Engineer: An arginine on one of the target's helices reaches the backbone of this nanobody's CDR3 loop. The target is the regulatory protein RecX, and both chains are numbered sequentially, without antibody numbering.

Target: MTARDVPEPIVTELLDRFEQVGLIDDAEYAAMLVRTRYRERGLARPALAQELRRKGITGPPADAALDQIDSGDERAAARDLIARRIRSMGEVEPAKRRQRLYALLARRGYAAAVAVSVVDEALAAEGLNRY

Starting nanobody: QVQLVESGGGLVQPGGSLRLSCAASGIISDRSFMGWYRQAPGKQRELVARSYSGGSTEYADSVKGRFTISRDNDKSTVYLQMNSLKPEDTAVYYCNILQFRGIRGPTERSWGQGTQVTVSS

Predicted complex (target, then binder):
Amino acid sequence: MTARDVPEPIVTELLDRFEQVGLIDDAEYAAMLVRTRYRERGLARPALAQELRRKGITGPPADAALDQIDSGDERAAARDLIARRIRSMGEVEPAKRRQRLYALLARRGYAAAVAVSVVDEALAAEGLNRY
Amino acid sequence: QVQLVESGGGLVQPGGSLRLSCAASGIISDRSFMGWYRQAPGKQRELVARSYSGGSTEYADSVKGRFTISRDNDKSTVYLQMNSLKPEDTAVYYCNILQFRGIRGPTERSWGQGTQVTVSS
């Protein structure tokens, strides 16, 4: 059974149950969790590492799982998060919109420079489309 | 899909050594986990050793100090050197590769057909 054939919340629940009963080891669990949380929540590597630590997974298994994600992957996820949030935002003052978008990415573990870059890019593109 | 072919199994006396090889038929991702599992009759398959993409390794407690995993990326091959073999090591040994084809792409797990290792006096 692949993650593509099953809804994400069910995949996460199955991974947790398999790990709890020992059907998969920590390295396989970590790799799958990182993929799931990246796709589901758009977490950057620092936030993913923190989730792995809460599950007791550190060292080589955690490092290998996080190596699935490069900086390009992180920026792509950040762009997706911002695009979705912009579409769901109601009318909000421009400065407050920007601040909320920065805060979203910060909560997901993105460095400030990445957050500023991605948010500014998305808002600039929105302005161009309105012309 | 990668095909895996194990070799090197056999019958050996306690204290002896064997070297298992697993050759992959295709291109292996730099970020793959490559490893060896074993299954004895009536028991669940268990991890024996794993090689991570960054060069780190992991071993089952029962084989630490006796078994060594290594990989030759140029030949797309993973090896398991098994020393000081015990009757408890008797099992079918399976090569396993878990490949990651980009974070949004599929994961692909491949198993070999297995090679029998029998440790008996």

How do they meet?

Analyst: Every structure here is a computed model, and every binding outcome a prediction drawn from it. That arginine, target Arg35, hydrogen-bonds to the backbone of binder Gly102, Ile103 and Gly105. The binder's Phe33, Tyr52 and Phe100 cover a surface rich in alanine and proline, while its Arg50 and Arg109 form salt bridges with target Asp25 and Glu28, respectively.

Engineer: Each trial alters the incumbent, the best binder so far. What does arginine 109 to serine do in CDR3?

Analyst: Predicted binding is reduced. The salt bridge to target Glu28 disappears, and the short, neutral serine finds no lasting partner. Binder Thr107 gains a hydrogen bond to target Arg35, apparently too little compensation.

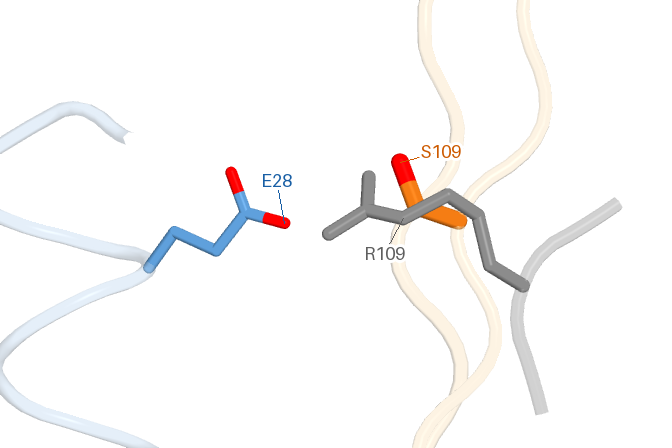
Arginine 109 to serine beside target Glu28, with the old side chain gray, the new one orange and target residues blue. Dashes in these pictures mark polar contacts in a single prediction; some don't hold up in repeat predictions, and the text doesn't count them.

Engineer: What about phenylalanine 33 to asparagine in CDR1, with arginine 104 to tyrosine and glycine 105 to aspartate in CDR3?

Analyst: Together they are predicted to weaken binding greatly. In the incumbent, Phe33 covers target Ala27 and Ala64, Arg104 rests on target Tyr38, and Gly105 bonds to target Arg35. The variant cannot be placed reliably. Lost nonpolar cover or loop flexibility could contribute, but no single substitution can be blamed.

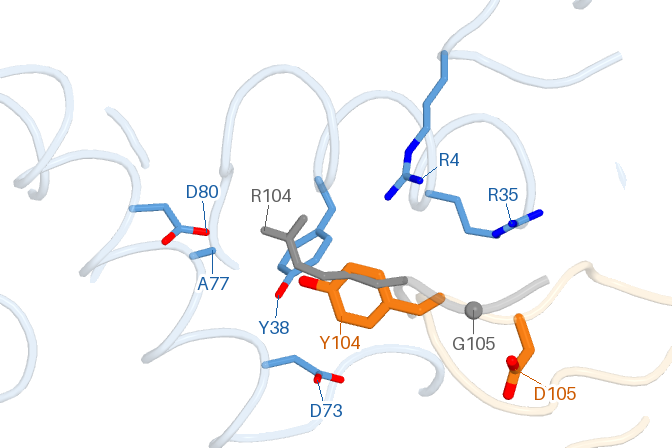
Arginine 104 to tyrosine and glycine 105 to aspartate, with target Arg35, Tyr38 and Asp73.

Engineer: And glycine 102 to glutamate alone, in CDR3?

Analyst: This reduces predicted binding. Glycine's backbone bonds to target Arg35, whereas the variant's position is uncertain. Glutamate may restrict the loop's shape or bring unwelcome charge to an acidic site.

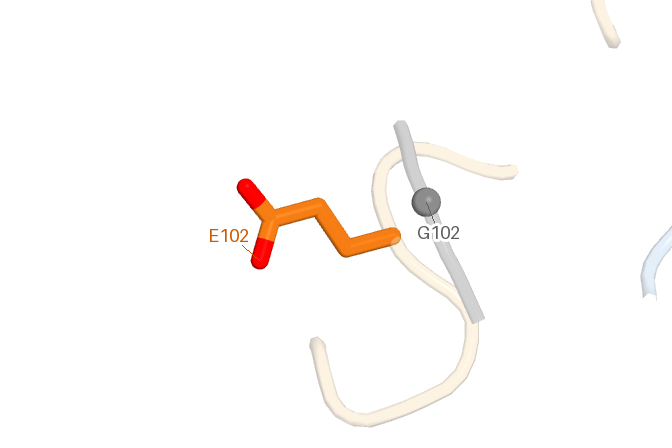
Glycine 102 to glutamate, with no target residue near enough to draw.

Engineer: How does arginine 31 to tyrosine fare in CDR1?

Analyst: Predicted binding is essentially unchanged, so arginine stays. A hydrogen bond to target Asp67's backbone gives way to packing against that residue, and binder Ile103 shifts its backbone hydrogen bond from target Arg35 to Arg39. The exchanges seem to balance.

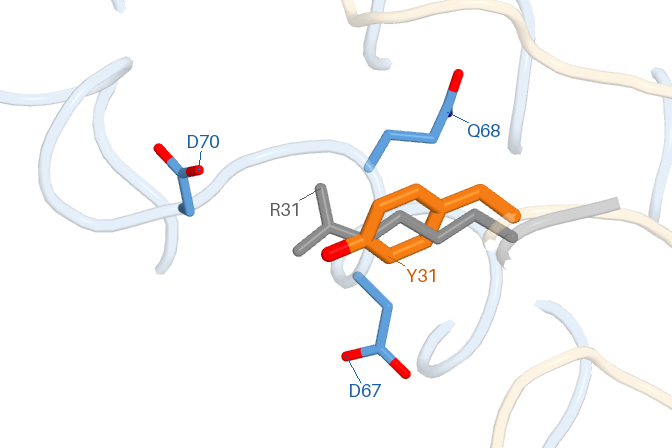
Arginine 31 to tyrosine, with target Asp67, Gln68 and Asp70.

Engineer: Back in CDR3, what comes of phenylalanine 100 to methionine?

Analyst: It leaves predicted binding about level and is not kept. Methionine holds target Gln68 but gives up Ala31. Gains elsewhere may offset that, including a salt bridge from binder Arg104 to target Asp73 and a hydrogen bond from binder Thr107 to target Arg35.

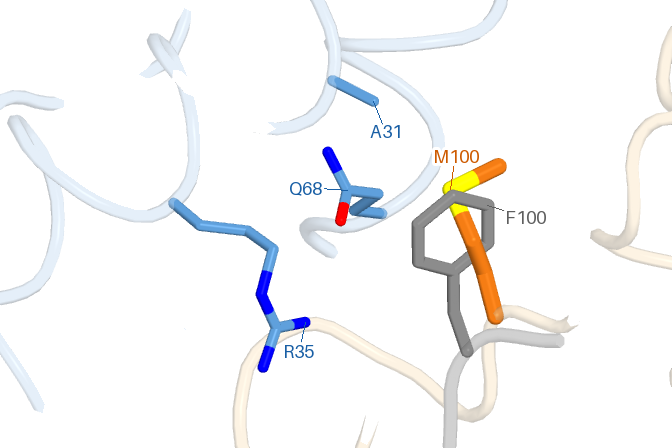
Phenylalanine 100 to methionine, with target Ala31, Arg35 and Gln68.

Engineer: And arginine 50 to phenylalanine in CDR2?

Analyst: That is predicted to weaken binding. Arginine pairs with target Asp25, which an uncharged ring cannot do. The missing salt bridge is a likely cause, though the variant has no dependable modeled placement.

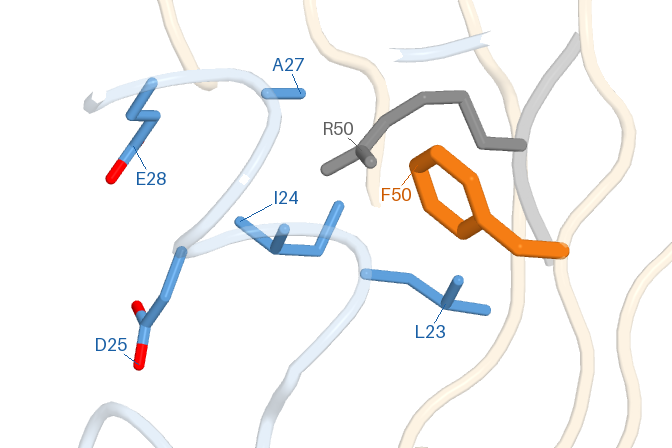
Arginine 50 to phenylalanine, with target Asp25, Ala27 and Glu28.

Engineer: What does phenylalanine 100 to leucine do?

Analyst: Predicted binding is improved, and this becomes the incumbent. Leucine keeps target Gln68 and loses Ala31, while binder Ile103 gains packing against target Val34. Methionine makes the same contact at position 100 without benefit, so leucine's compact, branched shape may help the loop settle.

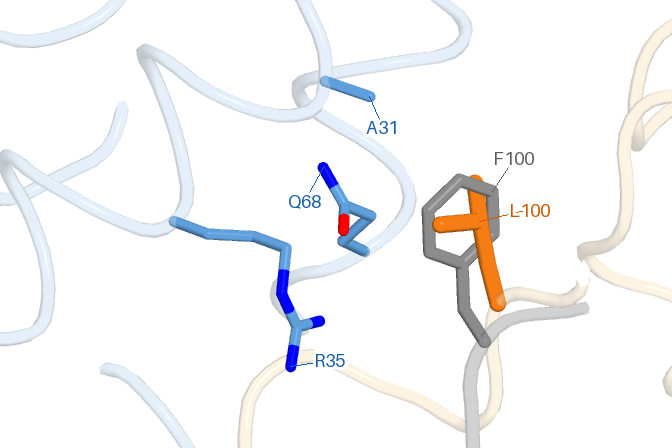
Phenylalanine 100 to leucine, with target Ala31, Arg35 and Gln68.

Engineer: This trial spans all three loops: arginine 31 to methionine, tyrosine 52 to glutamate and glycine 102 to asparagine. What happens?

Analyst: Predicted binding is sharply reduced. In the incumbent, Arg31 now pairs with target Asp70, Tyr52 covers target Ala27, Pro60, Pro61 and Ala64, and Gly102 bonds to target Arg35. No trustworthy arrangement emerges for the variant. Glutamate seems ill suited to that nonpolar patch, but its effect is not isolated.

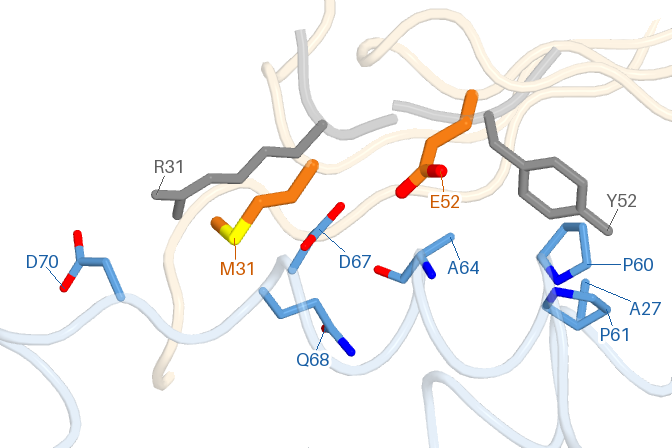
Tyrosine 52 to glutamate and arginine 31 to methionine, overlaid on the incumbent's pose, with target Pro60, Pro61, Asp67 and Asp70.

Engineer: What about phenylalanine 33 to isoleucine in CDR1?

Analyst: It is predicted to strengthen binding and is carried forward. The ring covers target Ala27, Ala31 and Ala64, while isoleucine only grazes Ala27 and Ala64. The benefit may come from resettling around a smaller residue: binder Arg50 gains a salt bridge to target Asp26, and binder Leu98 meets target Ala27. In exchange, binder Tyr52 and Thr107 lose packing against target Ala27 and Arg35, respectively, and binder Glu58 approaches the like-charged target Asp26.

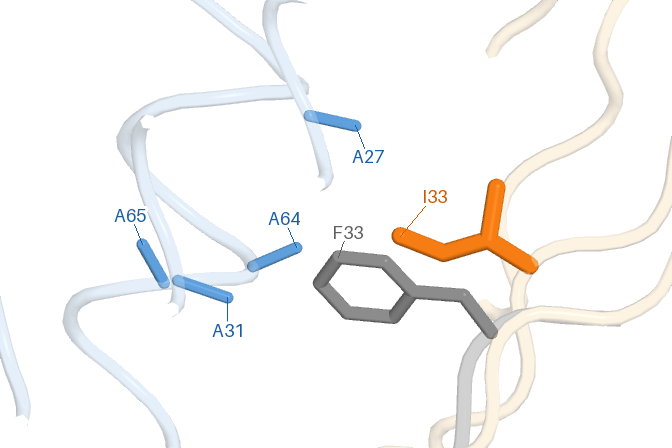
Phenylalanine 33 to isoleucine, with target Ala27, Ala31, Ala64 and Ala65.

Engineer: Take serine 56 to alanine in CDR2, with threonine 107 to isoleucine and arginine 109 to lysine in CDR3. How do they fare?

Analyst: Predicted binding is improved, so all three join the incumbent. Alanine touches target Pro60 as serine does. Where threonine only brushes the target, isoleucine lies against its Ala31, Met32 and Arg35, plausibly burying more nonpolar surface. Lysine keeps the salt bridge to target Glu28, though not arginine's additional one to Asp25. Binder Ile33 and Leu100 also gain packing, but this trial cannot apportion the credit.

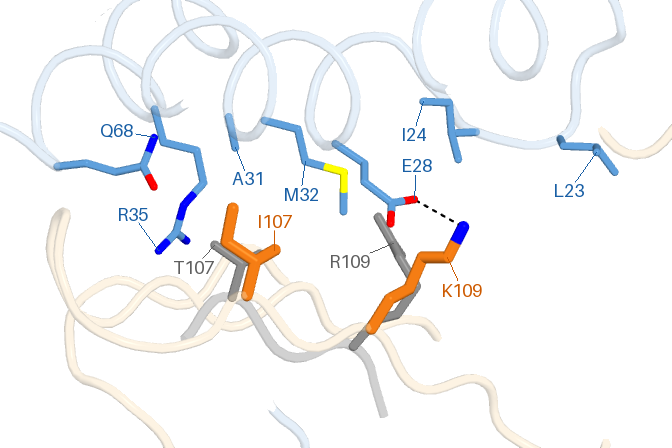
Arginine 109 to lysine and threonine 107 to isoleucine, with target Glu28, Ala31, Met32 and Arg35.

Engineer: And tyrosine 52 to lysine in CDR2, with leucine 98 to isoleucine and isoleucine 107 to threonine in CDR3?

Analyst: The combination is predicted to weaken binding severely. It alters three packing sites: binder Tyr52 on target Pro60, Pro61 and Ala64, binder Leu98 on target Ala27 and Glu28, and binder Ile107 on target Ala31, Met32 and Arg35. The new contacts cannot be established, though poorer nonpolar packing is a reasonable guess.

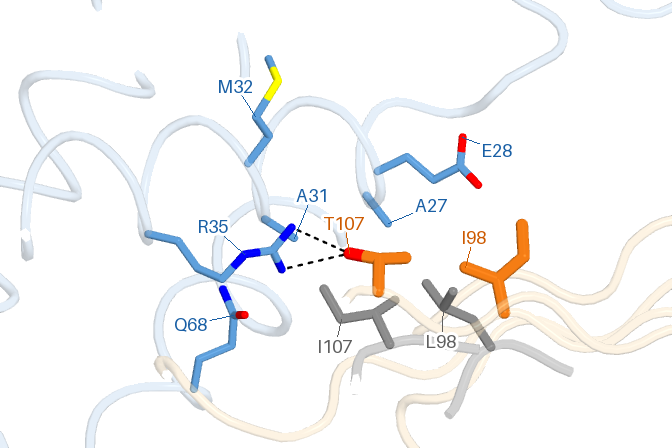
Isoleucine 107 to threonine and leucine 98 to isoleucine, with target Ala27, Glu28, Met32 and Arg35.

Engineer: What follows from arginine 31 to glutamine in CDR1, with glycine 102 to alanine and isoleucine 103 to leucine in CDR3?

Analyst: A large reduction in predicted binding. Glutamine loses arginine's faint contacts, while alanine gains a backbone hydrogen bond to target Arg35. Leucine still meets target Arg35, Tyr38, Ile69 and Asp73, but lacks isoleucine's packing against target Gln68 and its backbone hydrogen bonds to Gln68 and Arg35. Binder Arg104 also loses a salt bridge to target Asp73. The loop's fit seems sensitive to shape, although the responsible substitution is unclear.

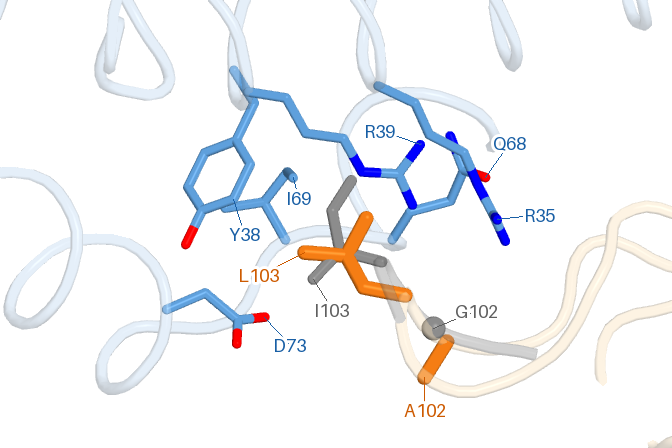
Isoleucine 103 to leucine and glycine 102 to alanine, with target Arg35, Tyr38, Gln68 and Asp73.

Engineer: How about tyrosine 52 to asparagine in CDR2, with glycine 105 to aspartate and proline 106 to arginine in CDR3?

Analyst: Predicted binding is greatly reduced. The incumbent's Tyr52 covers the target prolines, its Gly105 bonds to target Arg35, and its Pro106 skims that arginine. The variant's placement is unresolved. Removing the ring and changing the loop's backbone preferences could both matter.

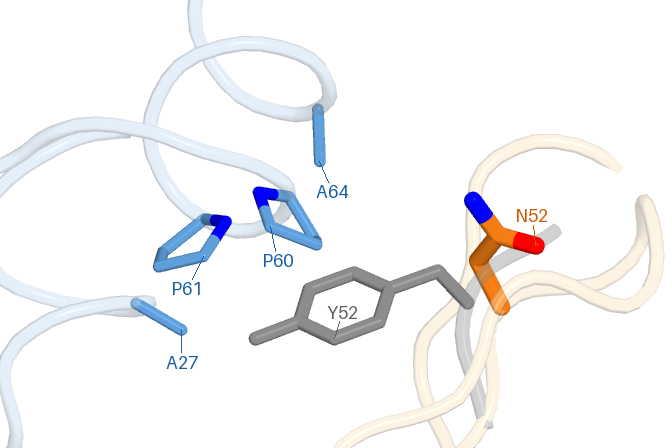
Tyrosine 52 to asparagine, overlaid on the incumbent's pose, with target Ala27, Pro60, Pro61 and Ala64.

Engineer: What does the CDR2 reversal, alanine 56 to serine, do?

Analyst: Predicted binding is effectively unchanged, and alanine stays. Both small residues rest against target Pro60. This suggests that the earlier combined gain comes from binder position 107, 109 or both.

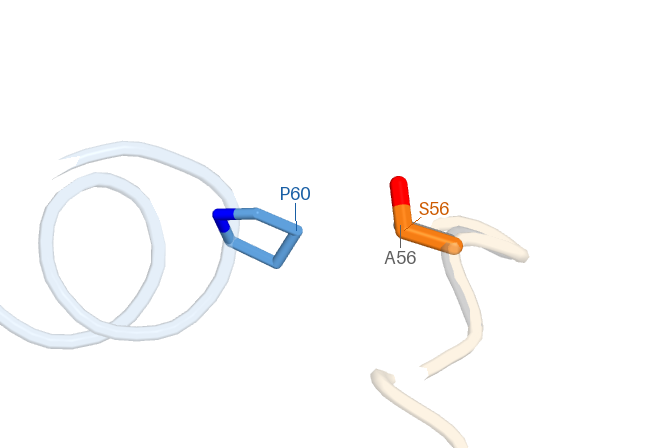
Alanine 56 to serine, with target Pro60.

Engineer: And isoleucine 107 to valine in CDR3?

Analyst: Predicted binding holds about steady, so isoleucine remains. Valine loses target Ala31 but keeps Met32 and Arg35, and that smaller nonpolar contact appears sufficient.

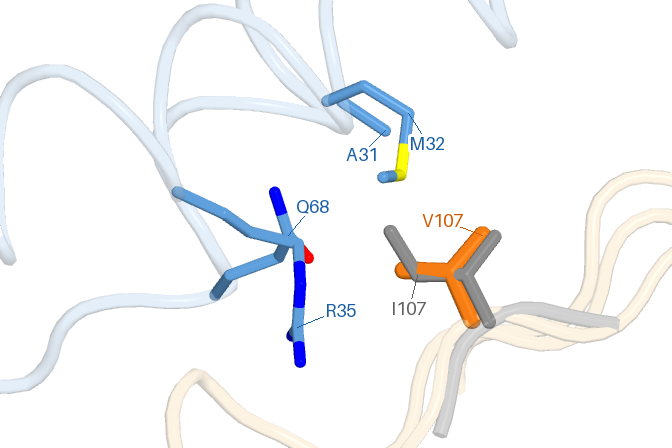
Isoleucine 107 to valine, with target Ala31, Met32, Arg35 and Gln68.

Engineer: Which design is best overall?

Analyst: The incumbent carrying Ile33, Ala56, Leu100, Ile107 and Lys109. Its predicted binding is greatly improved over the start, with moderate confidence in the modeled interface.

Final nanobody: QVQLVESGGGLVQPGGSLRLSCAASGIISDRSIMGWYRQAPGKQRELVARSYSGGATEYADSVKGRFTISRDNDKSTVYLQMNSLKPEDTAVYYCNILQLRGIRGPIEKSWGQGTQVTVSS

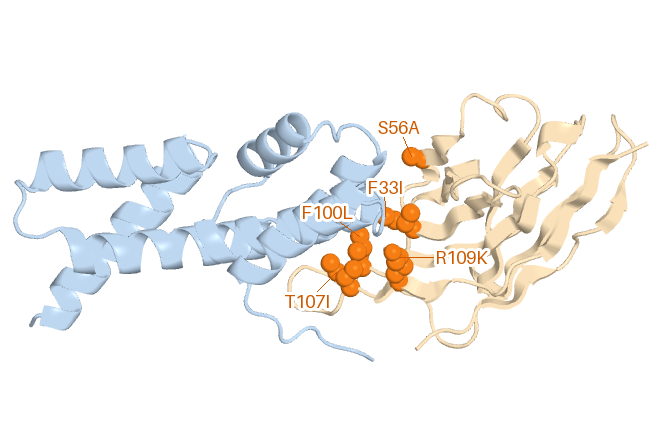
The final complex, with the target pale blue, the binder pale orange and side chains that differ from the start as orange spheres.

Engineer: So what does this target want from a binder?

Analyst: The predictions favor branched aliphatic side chains against its alanine-rich helices: isoleucine at binder position 33 and leucine at 100, both ahead of phenylalanine, and isoleucine or valine at 107. They also favor positive charges at binder positions 50 and 109, facing target Asp25, Asp26 and Glu28. Binder position 56 accepts alanine or serine, and 31 arginine or tyrosine.

The best model keeps binder Tyr52 over the target prolines, Leu98 against target Ala27, the Ile103 and Gly105 backbones bonded to target Arg35, and Arg104 paired with target Asp73, though these binder positions change only in combined trials. The predictions argue against removing the positive charge at 50 or 109, placing glutamate at 102 and, less certainly, replacing the ring at 52 with a charged or small polar side chain or reshaping the glycine-rich tip of CDR3.